A phenylalanine on a helix near the C-terminus marks this site on the target, a PemK/MazF family toxin of a type II toxin-antitoxin system from Chloroflexota. The binder is a 63-residue minibinder. Nothing here has been made or tested, so every structure and binding effect is a prediction.

Target: MDIRQGDVFWITPNETNGIESDHIHPHVVIQVNAQNKVTVCALTTNLKRAKDPGNVLLDENEAGLPKQSVIVASQVSIVDATQLGEFIGTLKEQRIQQVLAGIRFLQTMTQHHE

Starting binder: NSMTKEEKEELKKLVKIAKEFAKKKDALAADNVLDYIISKVKSPEQLKEAEELDRELRKVLAQ

A model of the two together, with the target as the first chain:
């Protein structure tokens, strides 16, 4: 599987557990790392999260997502590439840069908390 | 309505962060901070202050 920054995947670590997993969320690839690791950022359709610092509101049908979604800058994680499920689509470059900027904002904001 | 002390302190931090990004020529991060500030505006006076910050950030980015 050829994975690129800005790709959006379902992450389905319990794919064998059926379709009713409430913990499955789309994730956007932030960075492809060495040793088959991928840094990802979670998405939610809870649009109230768009008001949280660093978050980015995506449009309906953007990157193959049928509903408006929010990229949640505080939910960055590192996963094994084998945890990536179905490919959904890819963000345009401008949107990728907005997501990265939101993550930079949030990280800086938490550093100034001290 | 007037801002609480905690809200004023948070706004000062946000303004400082936005200006730091602008000095680094990180326009997208500066704009992300500004958008967050605007999302919290509750009065016309606060909106005018955010617009003044926007102009200041543009000026710094143009240097």
């Amino acid at each position: 599987m050829d994975i690129r920054q800005g790709d959006v995947f379902w992450i389905t670590p319990n794919e064998t557990n059926g379709i009713e997993s409430d913990h499955i969320h789309p994730h956007v690839v932030i960075q492809v790392n060495a040793q088959n690791k991928v840094t990802v950022c979670a998405l939610t359709t809870n649009l109230k999260r768009a008001k949280d610092p660093g978050n980015v509101l995506l449009d309906e049908n953007e990157a193959g997502l049928p509903k408006q979604s929010v990229i949640v800058a505080s939910q960055v994680s590192i996963v094994d590439a084998t945890q990536l499920g179905e490919f959904i689509g890819t963000l345009k470059e401008q949107r990728i840069q907005q997501v990265l900027a939101g993550i930079r904002f949030l990280q800086t904001m938490t550093q100034h908390h001290e | 309505n007037s801002m609480t002390k905690e809200e004023k302190e948070e706004l000062k931090k946000l303004v400082k962060i936005a200006k730091e990004f602008a000095k680094k020529k990180d326009a997208l991060a500066a704009d992300n901070v500004l958008d967050y500030i605007i999302s919290k505006v509750k009065s016309p006076e606060q909106l005018k202050e955010a617009e003044e910050l926007d102009r200041e950030l543009r000026k710094v980015l143009a240097q």

That phenylalanine is the target's F105. The binder's first helix brings L14, I17 and F21 against the target surface running from R104 to H112, and its E20 hydrogen-bonds to H112. In the binder's connecting loop, D26 forms a salt bridge with the target's R104. From the second helix, L28 meets the target's Q97, while N32, V33 and Y36 gather around F105. Each design mutates the reference, meaning the best binder so far, and is compared with it.

We begin with N1Q, which probably binds about as well as the reference. Neither the asparagine nor the longer glutamine makes lasting contact with the target from the binder's N-terminus. The starting design remains the reference.

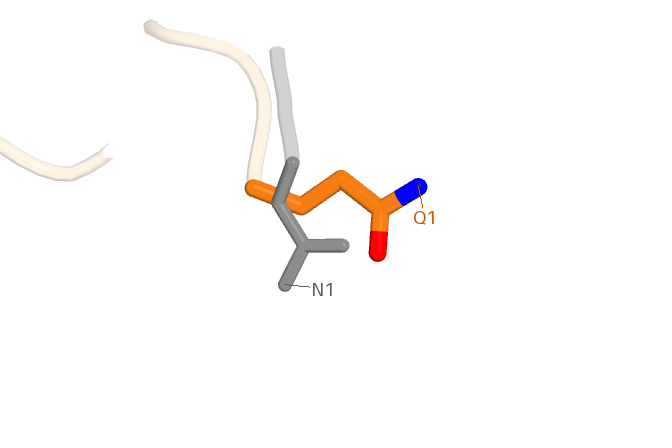
N1Q has no target residue near enough to draw; close-ups show the old side chain in gray, the new one in orange and target residues in blue. The close-ups each come from a single predicted structure, whose polar contacts are dashed; a bond that most other predictions lack is treated as absent in the text.

Y36H is predicted to make the binder far less sticky. The tyrosine lies against the target's D52, P53 and F105, whereas the histidine variant cannot be placed reliably. A smaller, more polar ring may be unable to span the gap between the target's loop and helix.

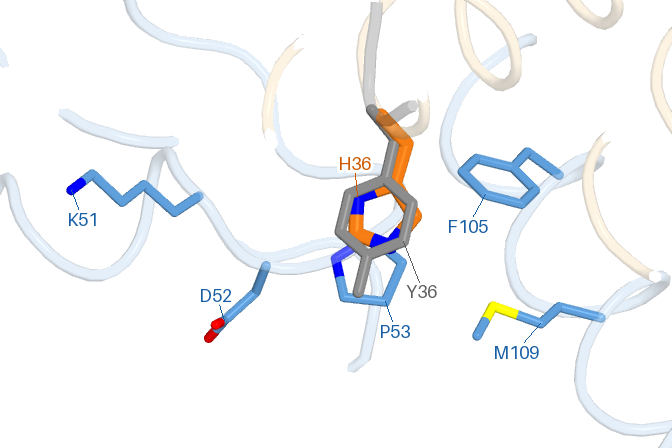
Y36H, laid onto the earlier design's pose, with the target's K51, D52, P53, F105 and M109.

For predicted binding, I17L is strongly detrimental. The isoleucine nestles against the target's T108, M109 and H112, and with leucine the binding arrangement becomes uncertain. These side chains share a size and hydrophobic character but branch at different carbons, which suggests that shape matters here.

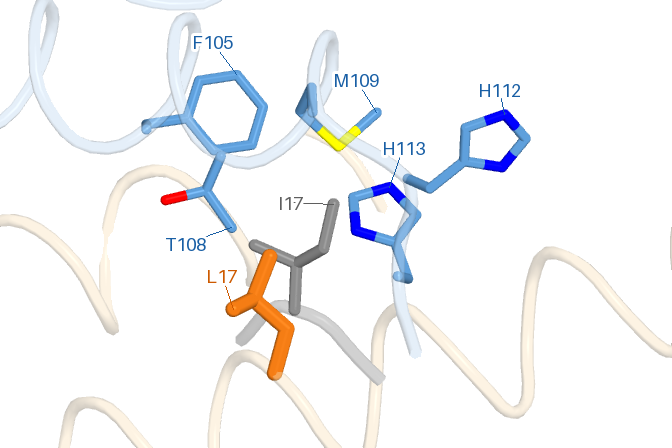
I17L with the target's F105, T108, M109, H112 and H113.

The expected effect of E10N on affinity is a loss. The glutamate, on the first helix, only grazes the target's M109, yet the variant has no dependable placement. So light a contact does not explain the result, although asparagine's lower helix propensity could contribute.

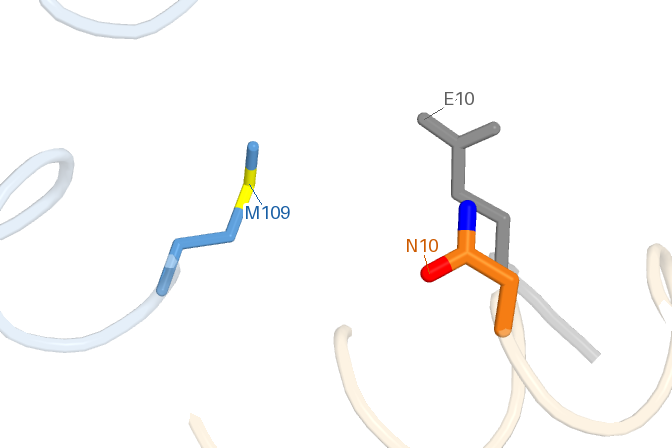
E10N beside the target's M109.

The binder bearing L28Q falls far short of the reference in the predictions. Leucine rests against the target's Q97, but with glutamine no convincing complex emerges. A polar target residue still has methylene groups to cover, and leucine may do this better than a side chain ending in an amide.

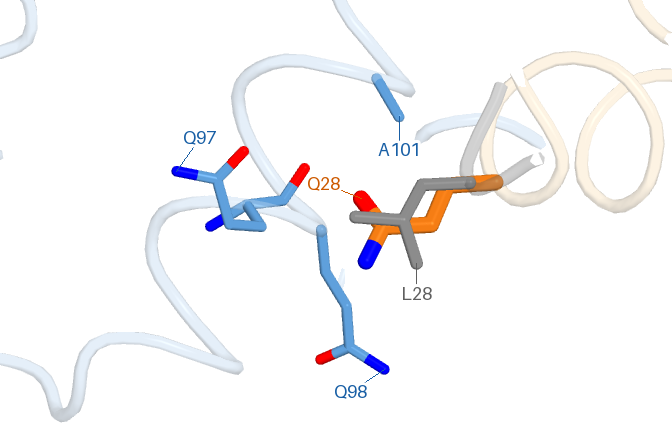
L28Q with the target's Q97, Q98 and A101.

With F21Y, predicted binding goes down sharply. The phenylalanine lies across the target's R104, F105 and T108, and adding just a hydroxyl leaves the binder without a trustworthy position. The extra oxygen may crowd its neighbours or be shut away from water without a hydrogen-bond partner.

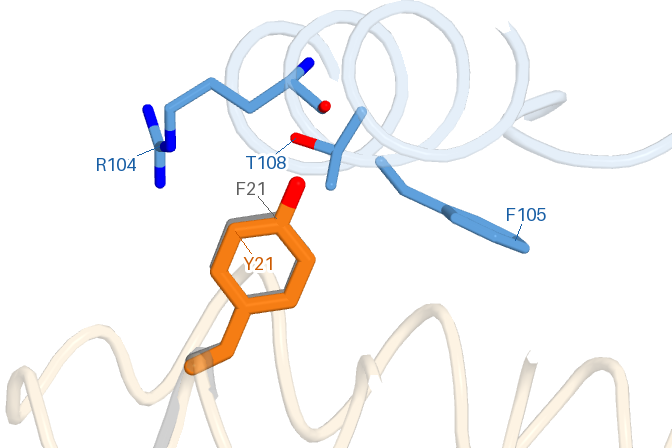
F21Y, laid onto the earlier design's pose, with the target's R104, F105 and T108.

Against the reference, K16P is probably the weaker binder. The lysine merely brushes the target's H112, and the proline variant's placement is uncertain. The backbone is the likelier cause: proline lacks the amide hydrogen that a helix needs, and it could distort the turn carrying the binder's I17.

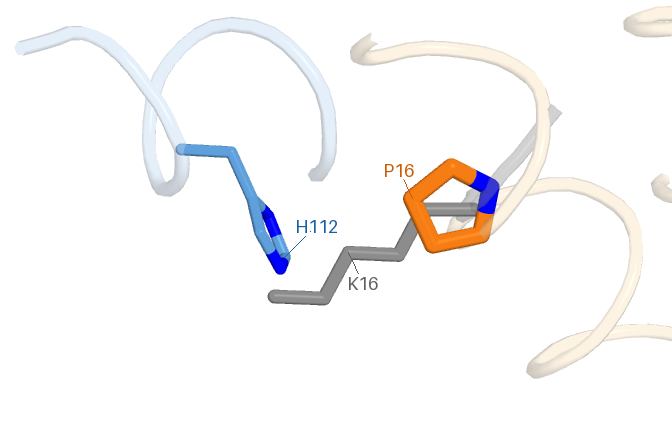
K16P beside the target's H112.

D35N makes the binder stickier in the modelling. Neither residue keeps a contact with the target from this spot on the second helix, so the contacts offer no explanation. Removing a negative charge might help indirectly. D35N is carried forward in the new reference.

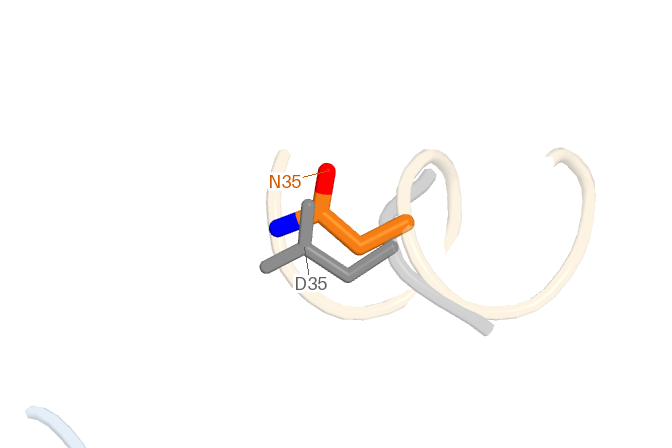
D35N, with no target residue close enough to draw.

V33A is predicted to be highly beneficial. Alanine touches the target's F105, as valine did, and the neighbouring N32 sits against that ring too. The binder's I17 now also reaches F105 and its Y36 reaches M109, while the hydrogen bond from E20 to the target's H112 disappears.

A smaller side chain plausibly lets F105 settle deeper between the binder's helices, and alanine also suits a helix better than valine does. Notice that losing a hydrogen bond need not spoil a design. The reference now carries D35N and V33A.

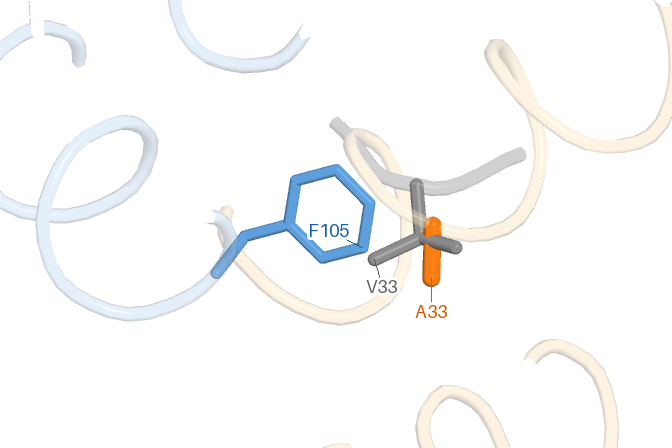
V33A beside the target's F105.

For F21Q, the expected effect on affinity is a large loss. In the current reference, the phenylalanine covers the target's F105 and T108; with glutamine, no reliable arrangement is found. Together with F21Y, this suggests that the position needs a broad, wholly nonpolar ring.

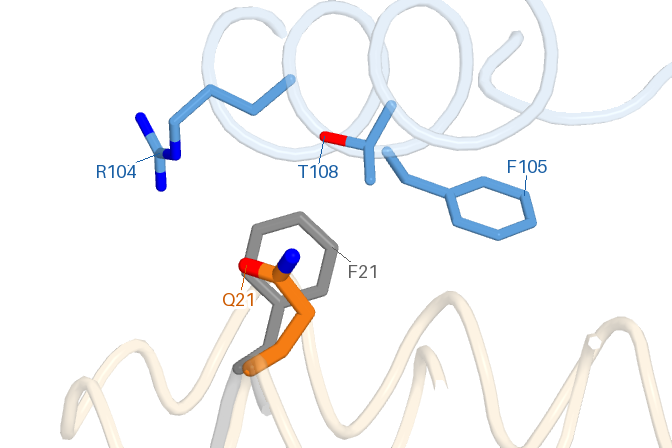
F21Q, laid onto the earlier design's pose, with the target's R104, F105 and T108.

The N32H design is predicted to outperform the reference by a wide margin. Asparagine leaned only on the target's F105. Histidine keeps that contact, extends to G54, A101 and G102, and hydrogen-bonds to the backbone of Q98 and G102. The binder's L28 also picks up the target's Q98.

Glycine and alanine leave backbone exposed, so a compact, flat ring with polar nitrogens seems well suited to this hollow. N32H joins the reference.

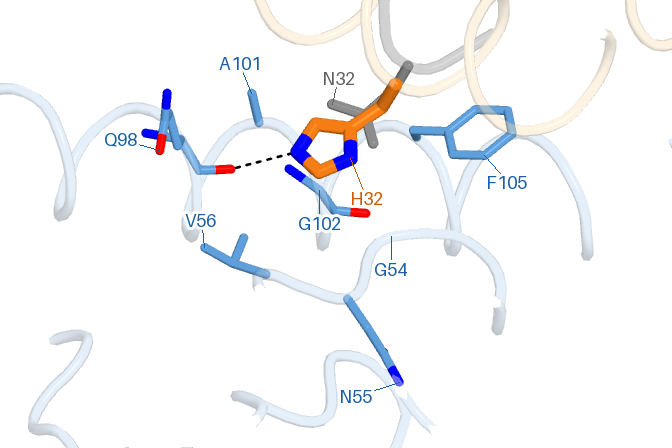
N32H with the target's G54, N55, V56, Q98, A101, G102 and F105.

With N1M, predicted binding stays about where it is. Methionine, like asparagine and glutamine before it, has no persistent contact with the target, so its hydrophobic surface apparently has nothing to cover. The reference keeps N1.

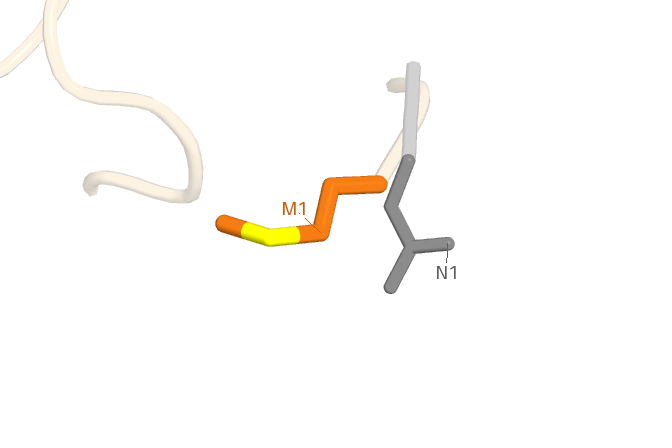
N1M, with no target residue close enough to draw.

H32Y is probably a weaker binder than the reference. Tyrosine still touches the target's G54, G102 and F105 and adds N55, but its hydrogen bonds go to the loop backbone at G54 and N55 instead of the helix backbone at Q98 and G102. It loses A101, and the binder's L28 loses Q98, although E20 regains its hydrogen bond to H112. The longer ring may fit the hollow less snugly, and its new bonds do not appear to compensate.

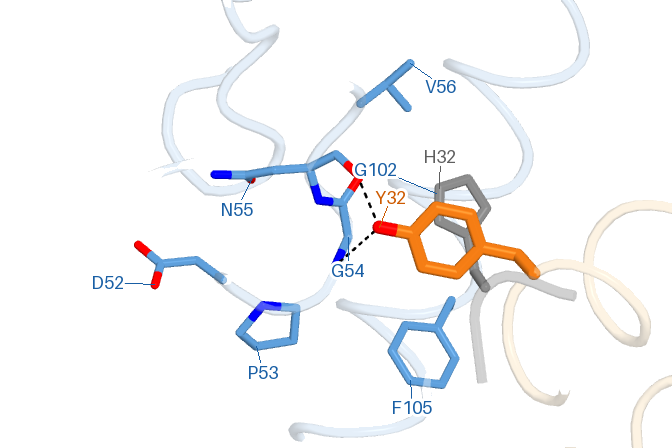
H32Y with the target's D52, P53, G54, N55, V56, G102 and F105.

H32K leaves the binder much less sticky in the predictions. The binder shifts on the target, and lysine only skims F105 and T108. Histidine's backbone hydrogen bonds are gone, as is the contact between the binder's L28 and the target's Q98. A flexible, charged chain seems a poor substitute for a compact ring, so H32 stays.

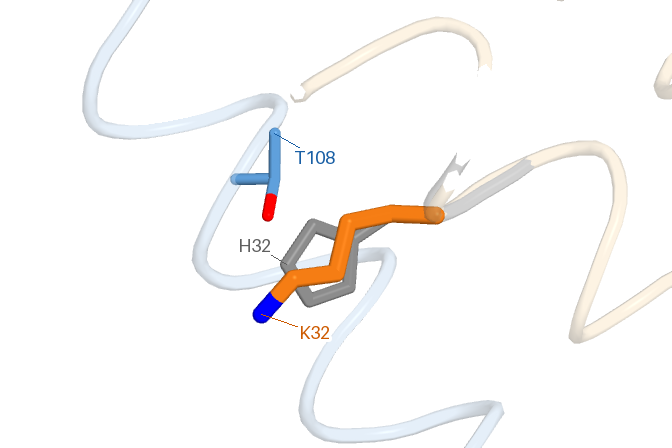
H32K, with the old binder laid onto the new pose, beside the target's T108.

For modelled binding, L28R is very detrimental. Leucine now lies against the target's Q97 and Q98, whereas the arginine variant cannot be positioned with confidence. As with L28Q, the likely lesson is that this spot prefers a compact hydrocarbon to a longer chain with a polar or charged tip.

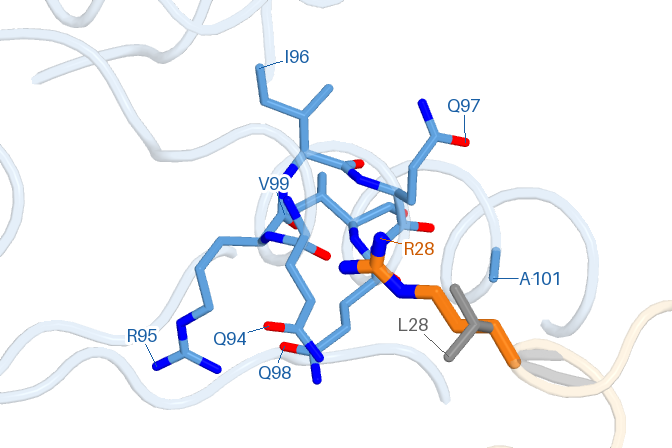
L28R, laid onto the earlier design's pose, with target residues Q94 through V99 and A101.

The expected effect of D26Y on affinity is a steep drop. Aspartate forms a salt bridge with the target's R104, while tyrosine simply rests against that arginine. Contact survives, but the pairing of opposite charges does not, which probably accounts for the loss.

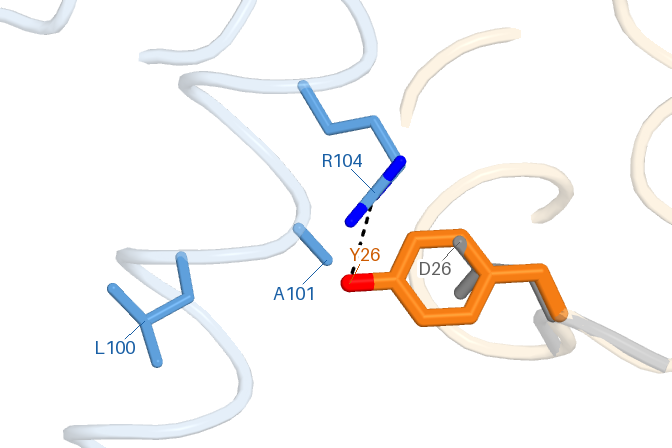
D26Y with the target's L100, A101 and R104.

The best design overall combines N32H, V33A and D35N. It is predicted to bind far better than the starting binder, and its interface is modelled with confidence.

Final binder: NSMTKEEKEELKKLVKIAKEFAKKKDALAADHALNYIISKVKSPEQLKEAEELDRELRKVLAQ

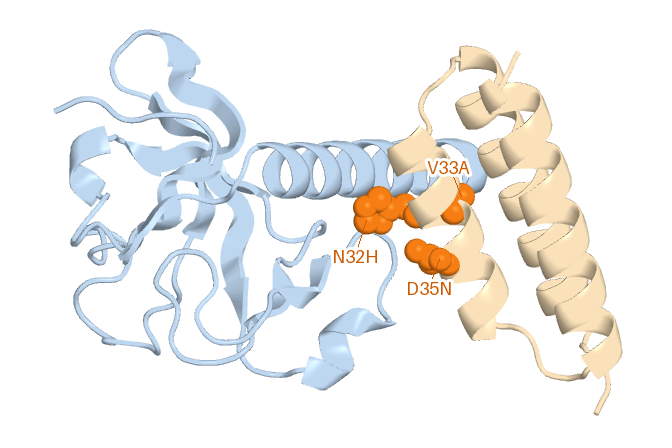
The whole final complex, with the target in pale blue, the binder in pale orange and the side chains that differ from the start as orange spheres.

The predictions favor a binder that encloses the target's F105 in closely fitted, mostly nonpolar side chains. On the binder's first helix, that means isoleucine at 17 and phenylalanine at 21, accompanied by L14, which is never varied. On the second, it means a small alanine at 33 and a tyrosine at 36 reaching the target's P53 and M109. Around this core, they favor histidine at 32 to bond with the target's backbone at Q98 and G102, leucine at 28 against Q97 and Q98, and a negative charge at 26 for R104. Asparagine is preferred to aspartate at 35 and glutamate to asparagine at 10, for reasons the contacts leave open, while position 1 tolerates the substitutions tried.

The same predictions argue against polar groups at binder positions 21 and 28, tyrosine or lysine at 32, proline within the first helix and giving up the salt bridge. Even conservative-looking swaps such as I17L, F21Y and Y36H are disfavored, so this target appears to ask for the particular shape of a side chain as well as its chemistry.